# Side-chain swaps in a nanobody against a MIP18 family-like protein

The target was a bacterial MIP18 family-like domain-containing protein.

Target sequence: MDLKDKVIERLKTVIDAETGMDVISMRLIKDLMITNESKVSFKFRPSSSVCPLVFPLAFKIQKAVKEIEEVKELKMVVTDHQMSEELNNLLRAD

Starting nanobody, numbered sequentially along the chain: QVQLQESGGGLVQAGGSLRLSCTYSGQTLLILYMGWFRQAPGKERETVATIVMFTGKPQYADAVKGRFTISRDNAKDTVYLEMNSLKPEDTAVYYCASRLVGSPGGLFDNWGQGTQVTVSS

Predicted starting complex, target first:
């Protein structure tokens, strides 16, 4: 199982508390790319552009991907949300 | 709504230590930051320390770096301020505050009643 498949399988375990569905099935993860077999990047497009529960979900996504042993670097960008700038600043600082 | 209750203030000699506690309750899933603030008589309220509740990452005012530590215990719904090497300049009323996700202008919008810290020389 390559790293891209491992990331997808791990993200299937991340559940949106409001819908009970995982973030992959909800199509919230866009432009997933693996570079150098260790660098992961993707966009997170929340289902709502205004809901503040995007914050706990984004940190769950980040934690899940960072826990994969082969992942040495993660670039995750939240898009299409009124609070995406603040959230992205917090995600980059972690 | 988030409810906040401070404790642990008191009188201490310069060079001493105190630990302040702030218990929080209510809609706690959306607390983005918790913070400690202080206000001395005749002065404006100032930030002492903040903590990002999702990551545990702290920030400190320059005046307290290396002497004060903010921490959280999610199991007890409590945030702490450990104050070491206290100086008379640290004398103030200390407030716990929370900032929810989505608060206008990034403002801390829930405040405790404050606890007095007095550092004698």
């Amino acid at each position: 199982m390559d790293l891209k498949d491992k990331v997808i399988e791990r993200l299937k375990t991340v559940i949106d508390a409001e819908t009970g569905m995982d973030v992959i099935s909800m199509r919230l993860i866009k432009d997933l790319m693996i570079t150098n077999e260790s660098k992961v990047s993707f966009k997170f497009r929340p289902s709502s552009s205004v809901c503040p529960l995007v914050f706990p979900l984004a940190f769950k996504i980040q934690k899940a991907v960072k826990e994969i042993e082969e992942v040495k670097e993660l670039k995750m960008v939240v898009t299409d949300h009124q609070m995406s700038e603040e959230l992205n600043n917090l995600l980059r600082a972690d | 709504q988030v409810q906040l209750q401070e404790s642990g203030g008191g009188l201490v000699q310069a060079g001493g230590s105190l630990r302040l506690s702030c218990t929080y309750s209510g809609q706690t899933l959306l607390i983005l930051y918790m913070g400690w603030f202080r206000q001395a008589p005749g002065k404006e309220r100032e930030t002492v320390a903040t903590i990002v509740m999702f990551t545990g990452k702290p920030q400190y005012a320059d005046a307290v770096k290396g002497r004060f530590t903010i921490s959280r215990d999610n199991a007890k719904d409590t945030v702490y301020l450990e104050m070491n090497s206290l100086k008379p300049e640290d004398t103030a009323v200390y407030y716990c505050a929370s900032r929810l996700v989505g608060s206008p202008g990034g403002l801390f919008d829930n405040w405790g009643q404050g606890t007095q810290v007095t550092v004698s020389s």

All structures and binding outcomes here were predicted by computation, and none was measured in an assay.

## Candidate 1: L32G + T55G + G102Y

L32G + T55G + G102Y was predicted to be very unfavorable for binding relative to the starting design, the initial baseline. In that design, binder L32 in CDR1 lay against target F55 and L90, binder T55 in CDR2 met target F59 and D94, and binder G102 in CDR3 only grazed target M83. The candidate could not be placed reliably on the target. Two glycines removed packing side chains while tyrosine added bulk, and any of these could have been costly.

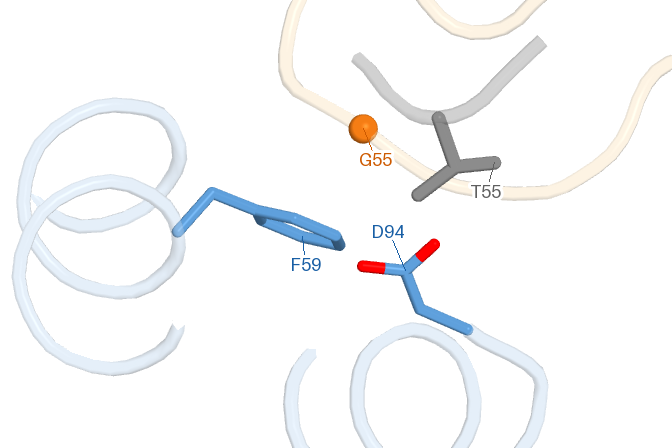
Binder T55G beside target F59 and D94, with the old side chain gray, the new one orange and target residues blue. In every panel, a dashed line is a polar contact in that particular model; the text follows the consensus of the predictions, so the two can differ.

## Candidate 2: L32V + V101P

For L32V + V101P, the computed effect on binding was negative. Binder V101 in CDR3 had rested on target P52, F55 and M83, so both swaps altered residues touching target F55. No dependable pose emerged to show what the shorter valine or the rigid proline did there. The starting design remained the baseline.

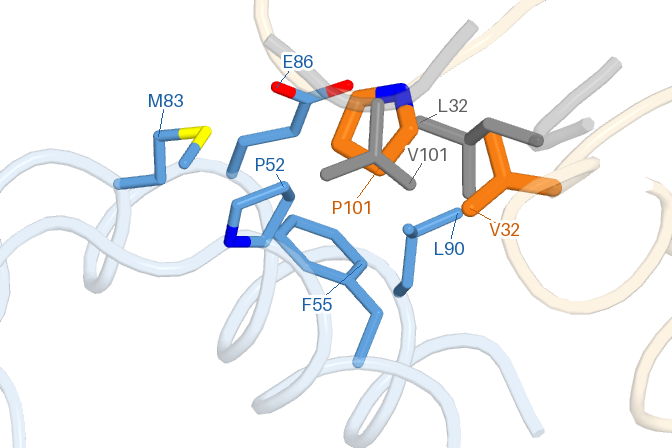
Binder V101P and L32V with target P52, F55, M83, E86 and L90.

## Candidate 3: L30P + L32V + V52M

The L30P + L32V + V52M variant far outperformed the baseline in predicted binding and replaced it. In CDR1, P30 kept the leucine's contact with target P52 but gave up L53, while V32 kept target L90 but gave up F55. In CDR2, the longer M52 lay against target F59, whereas valine had met L90.

Elsewhere, binder L29 picked up target P52 as binder V101 left it, and the backbone of binder G102 formed a hydrogen bond to target E86. Proline may have steadied its loop, and flexible methionine suits an aromatic face, but no swap could be credited separately.

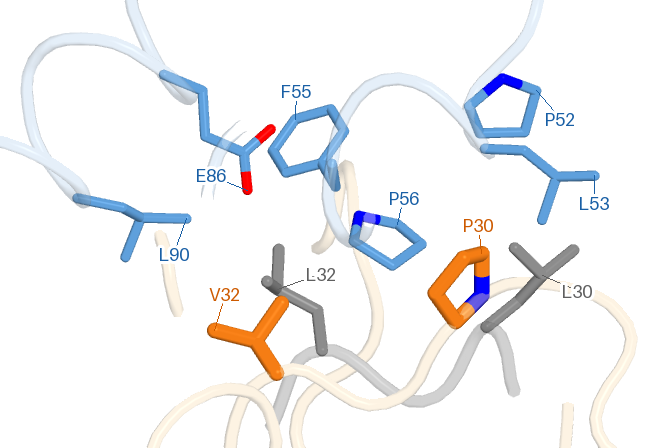
Binder L30P and L32V with target P52, L53, F55, P56, E86 and L90.

## Candidate 4: L29A + F54Y + L107R

Incorporating L29A + F54Y + L107R was predicted to reduce affinity. Shortening binder residue 29 in CDR1 cost its contact with target P52. In CDR2, Y54 covered target F55, P56 and F59 just as phenylalanine had, and CDR3 residue 107 made no lasting contact in either form. The lost packing was the visible difference, though not a demonstrated cause.

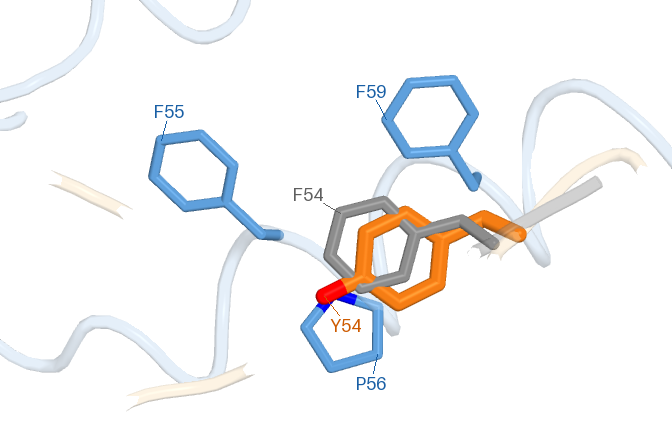
Binder F54Y with target F55, P56 and F59.

## Candidate 5: P58A + V101P

The P58A + V101P variant was expected to bind less tightly than the baseline. Binder P101 retained valine's contacts with target F55 and M83, and binder P30 gained target P56. Residue 58 in CDR2 had no stable contact before or after. The contacts did not explain the decline, although removing a proline might have loosened CDR2.

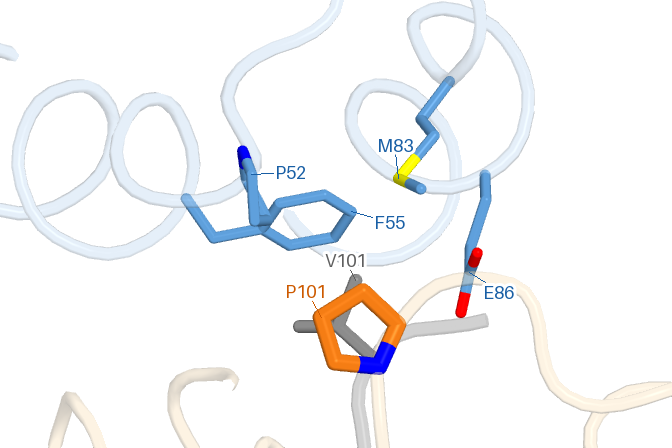
Binder V101P with target P52, F55, M83 and E86.

## Candidate 6: F54N + L100M + G102R

F54N + L100M + G102R was predicted to leave the nanobody much less able to bind, and it yielded no trustworthy pose. Small, polar asparagine was probably a poor substitute for the ring that had covered target F55, P56 and F59. Arginine might also have crowded the backbone bond from binder residue 102 to target E86. Binder L100 in CDR3 had only brushed E86.

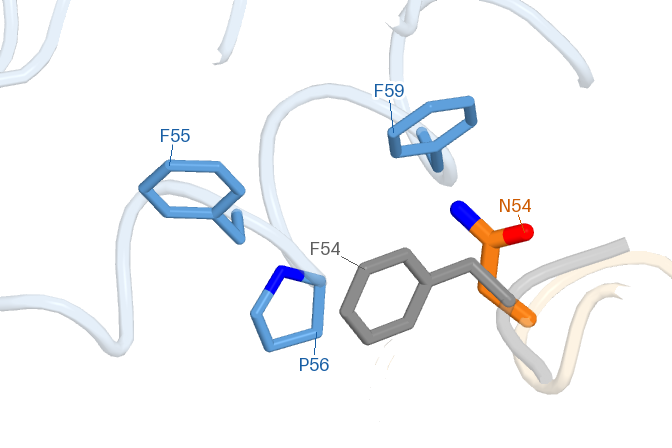
Binder F54N with target F55, P56 and F59, the variant overlaid on the earlier design's pose.

## Candidate 7: P30F + M34S + K57S

P30F + M34S + K57S was unfavorable for predicted binding. Binder F30 touched target L53 as well as P52, while binder L29 shifted from P52 to L53. In CDR2, S57 lost lysine's faint contact with target D94. CDR1 residue 34 had no regular target contact in either form, but shrinking it might have weakened the nanobody's own packing. The extra contact at position 30 did not make a better design overall.

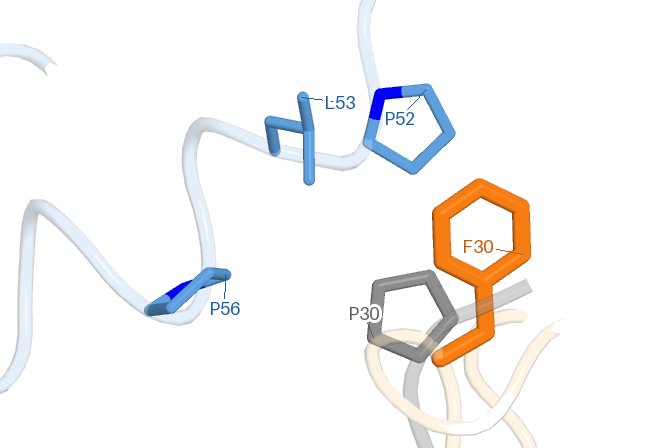
Binder P30F with target P52, L53 and P56.

## Candidate 8: F54Y + V101I

For F54Y + V101I, the computed effect on binding was strongly negative, with no reliable placement on the target. Tyrosine at binder position 54 had preserved the contacts with target F55, P56 and F59 in candidate 4. That cast some suspicion on the larger isoleucine, which may have fitted poorly where valine met target F55 and M83.

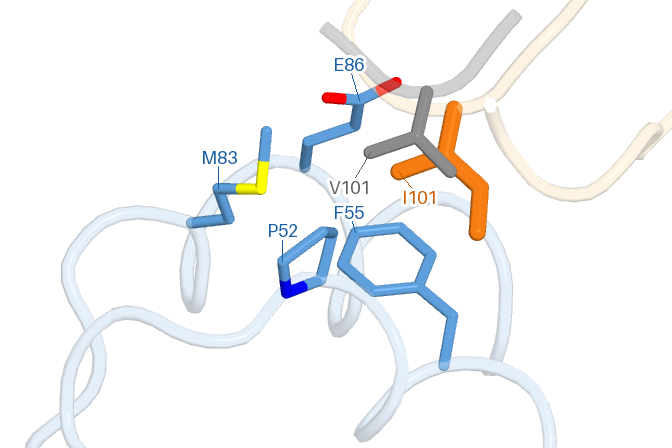
Binder V101I with target P52, F55, M83 and E86.

## Candidate 9: T55S + K57N + G102P

The T55S + K57N + G102P variant fell far short of the baseline in predicted binding. Binder S55 and N57 both hydrogen-bonded to target D94, but residue 55 no longer rested on target F59. Proline has no backbone NH to donate, and binder P102 lost the bond to target E86, lying against M83 instead. Binder S103 took up a backbone bond to E86, while V101 lost target M83.

The new hydrogen bonds may have been worth little, since exposed polar groups already bond well to water.

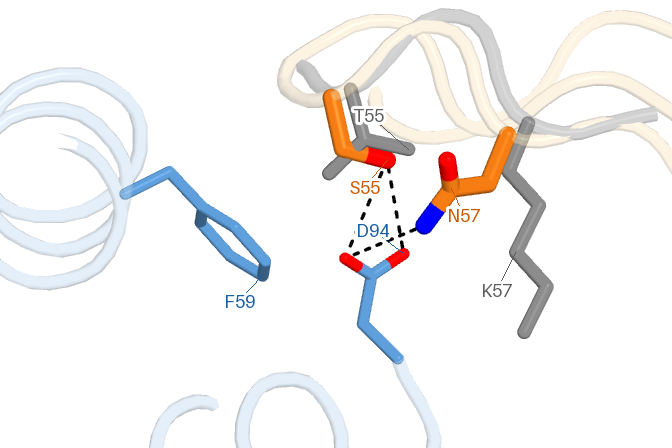
Binder T55S and K57N with target F59 and D94.

## Candidate 10: P30I + M52I

Incorporating P30I + M52I was predicted to reduce affinity sharply, and the pose became uncertain. Binder P30 had met target P52, and binder M52 had reached target F59. Isoleucine kept both positions hydrophobic, but it offers neither proline's backbone constraint nor methionine's flexible reach. Shape therefore seemed to matter at one or both sites.

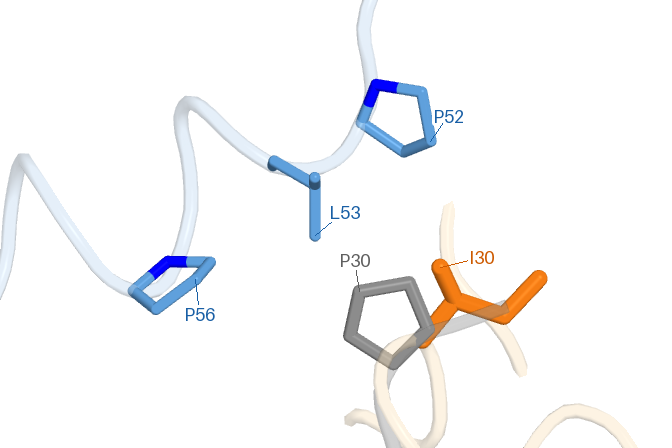
Binder P30I with target P52, L53 and P56.

## Candidate 11: F54K + T55S + V101P

The F54K + T55S + V101P variant was expected to bind far less tightly than the baseline, and no convincing pose was found. Lysine put a charge where a ring had covered target F55, P56 and F59, and serine removed a methyl group near F59. Binder P101 had kept its contacts with target F55 and M83 in candidate 5, so the CDR2 swaps were the likelier problem.

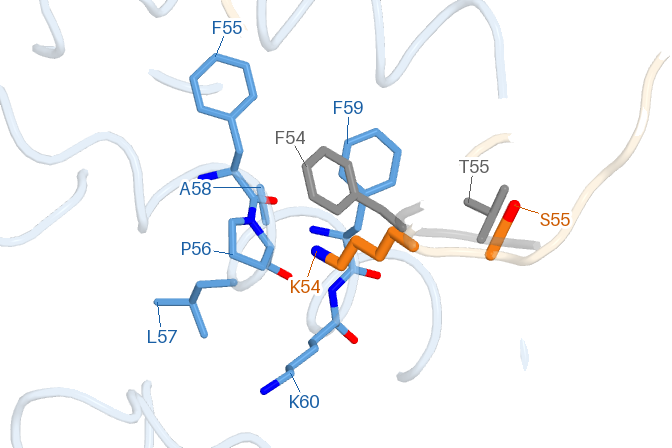
Binder F54K and T55S with target F55, P56, F59 and neighbors, the variant overlaid on the earlier design's pose.

## Candidate 12: L100M + V101A

L100M + V101A was predicted to leave the nanobody less able to bind. Binder M100 skimmed target E86 much as leucine had. Binder A101 still met target F55 but no longer reached M83. Alanine may have offered too little nonpolar surface, although the two swaps were not separated.

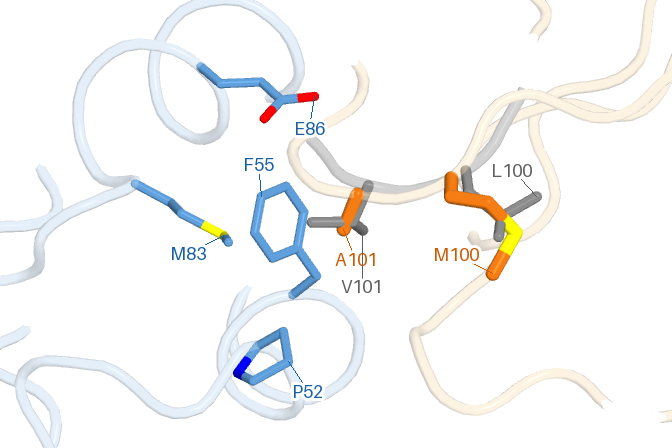
Binder V101A and L100M with target P52, F55, M83 and E86.

## Candidate 13: L29A + V101P

L29A + V101P was predicted to be favorable for binding and became the baseline. Binder A29 held on to target P52 this time, and P101 kept target F55 while releasing M83. Binder P30 spread onto target L53 and P56, suggesting that CDR1 had settled more closely against the helix.

Both swaps had appeared in losing candidates, so their value seemed to depend on the accompanying changes. This result also showed that contact with target M83 was dispensable.

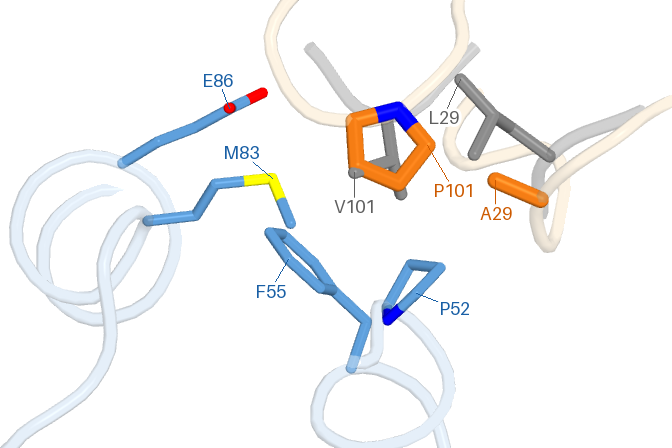
Binder V101P and L29A with target P52, F55, M83 and E86.

## Candidate 14: P30L + P101D

For P30L + P101D, the computed effect on binding was strongly negative, and the complex could not be modelled with confidence. Binder P30 had covered target P52, L53 and P56, and binder P101 had rested on target F55. Both loops lost a proline's constraint. Aspartate also brought a negative charge to a nonpolar site near the acidic target E86, probably a poor match.

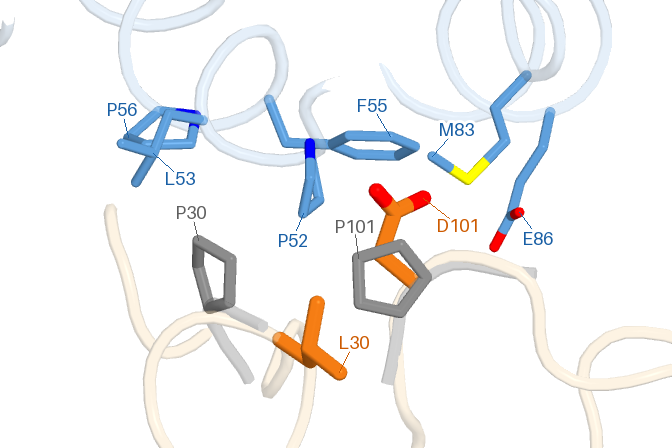
Binder P101D and P30L with target P52, L53, F55, P56, M83 and E86, the variant overlaid on the earlier design's pose.

## Candidate 15: Y33F + F54Y + P104S + L107R

The Y33F + F54Y + P104S + L107R variant outperformed the baseline in predicted binding, and all four swaps were carried forward. Binder residue 33 in CDR1 lost a hydroxyl and stayed on target L90. Residue 54 gained one and stayed on target F55, P56 and F59. CDR3 residues 104 and 107 made no persistent contact before or after.

These unchanged contacts did not account for the gain. F54Y and L107R had also been part of the losing candidate 4, so neither was a dependable improvement in itself.

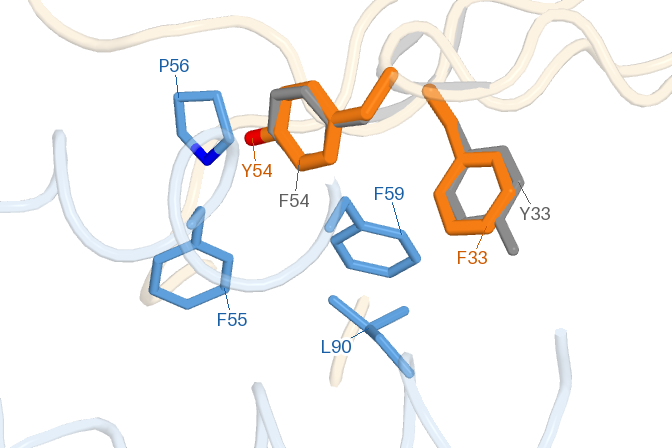
Binder F54Y and Y33F with target F55, P56, F59 and L90.

## Candidate 16: P30Q + R99L + G102E + S103T

Incorporating P30Q + R99L + G102E + S103T was predicted to reduce affinity greatly, and no credible pose remained. Leucine could not form the salt bridge that binder R99 in CDR3 had made with target E86. Glutamate at 102 added a like charge near that acid, which binder S103 had only grazed. Glutamine also replaced the proline on target P52, L53 and P56, leaving several plausible causes.

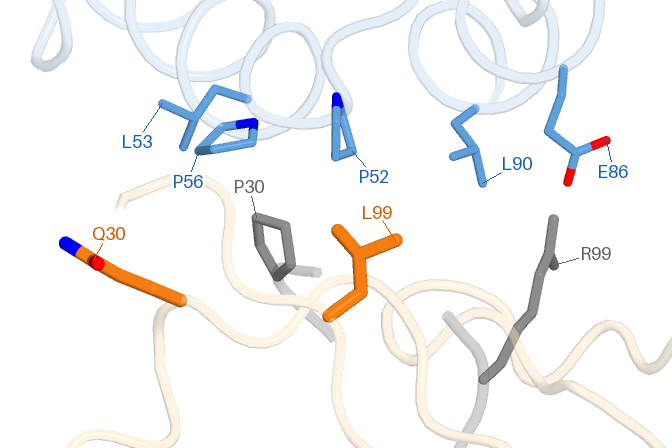
Binder P30Q and R99L with target P52, L53, P56, E86 and L90.

## Candidate 17: P30R + F33Y + L100R

The P30R + F33Y + L100R variant was expected to bind much less tightly than the baseline. Binder R30 kept target P52 but lost L53 and P56, and binder A29 lost target P52. Binder Y33 still met target L90, while R100 only brushed target E86 and formed no salt bridge. The thinner CDR1 packing suggested that a long, charged side chain suited this nonpolar patch poorly.

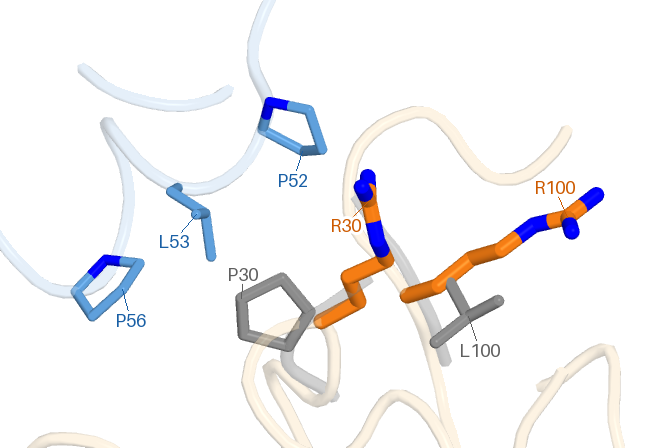
Binder P30R and L100R with target P52, L53 and P56.

## Candidate 18: Y54K + L100H

Y54K + L100H was predicted to leave the nanobody far less able to bind, with no well-defined pose. Binder L100 had hardly touched target E86, whereas Y54 had spanned target F55, P56 and F59. Loss of the aromatic ring was the likelier cause, consistent with candidates 6 and 11.

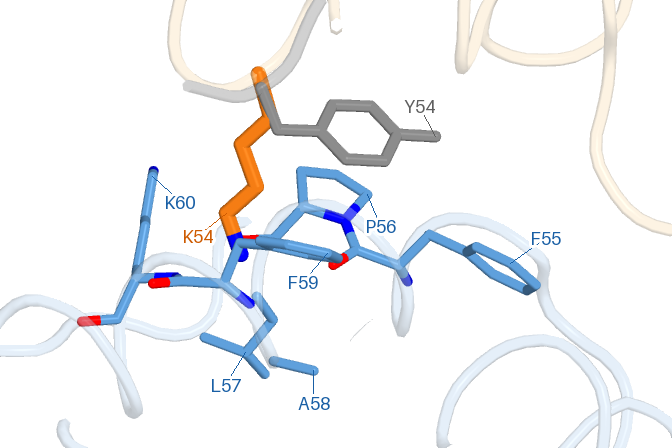
Binder Y54K with target F55, P56, F59 and neighbors, the variant overlaid on the earlier design's pose.

## Candidate 19: P30K + T55V + K57R + L100Y

P30K + T55V + K57R + L100Y was very unfavorable for predicted binding and gave no reliable pose. Lysine brought a charge to the position that had covered target P52, L53 and P56. Valine removed the hydroxyl from binder residue 55, beside target F59, while binder K57 and L100 had only grazed target D94 and E86, respectively. P30K was a plausible but unproven cause.

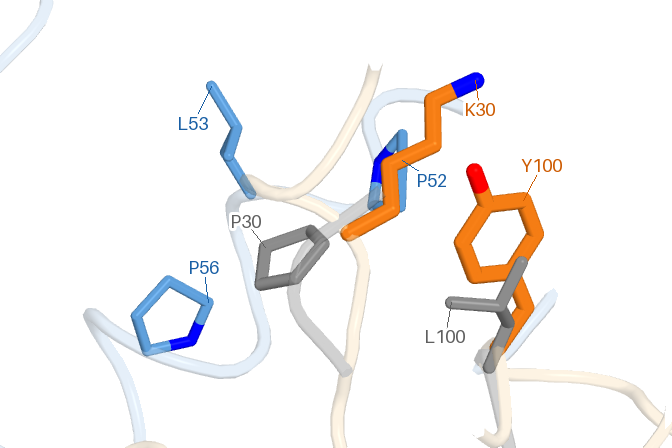
Binder P30K and L100Y with target P52, L53 and P56.

## The best design

Candidate 15 was the best overall, with a confidently modelled interface and far better predicted binding than the start. It carried L29A + L30P + L32V + Y33F + V52M + F54Y + V101P + P104S + L107R.

Final sequence: QVQLQESGGGLVQAGGSLRLSCTYSGQTAPIVFMGWFRQAPGKERETVATIMMYTGKPQYADAVKGRFTISRDNAKDTVYLEMNSLKPEDTAVYYCASRLPGSSGGRFDNWGQGTQVTVSS

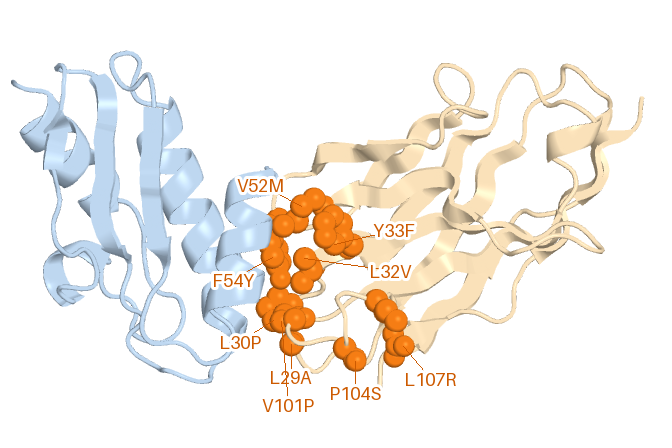
The whole final complex, with the target pale blue, the binder pale orange and side chains that differ from the start as orange spheres.

## What the predictions favored

The predictions favored nonpolar coverage of the target's helical surface. Compact binder residues suited one end, with A29 on target P52, P30 on target P52, L53 and P56, and P101 on target P52 and F55. An aromatic ring at binder position 54, phenylalanine or tyrosine, spanned target F55, P56 and F59, with binder M52 and T55 also meeting F59. Binder V32 and F33 covered target L90.

The polar anchor was target E86, which took a salt bridge from binder R99 and a backbone hydrogen bond from binder G102. The predictions favored keeping both residues.

Changes to avoid included charged or polar side chains at binder positions 30 and 54, an acid at 101, and trading packing on target F59 for hydrogen bonds to D94. Every candidate that replaced binder P30 was predicted to bind less well, even with another hydrophobic residue there. Since swaps always came in groups, these preferences were inferences from combinations, and the best-supported choice was to keep P30 and an aromatic residue at 54.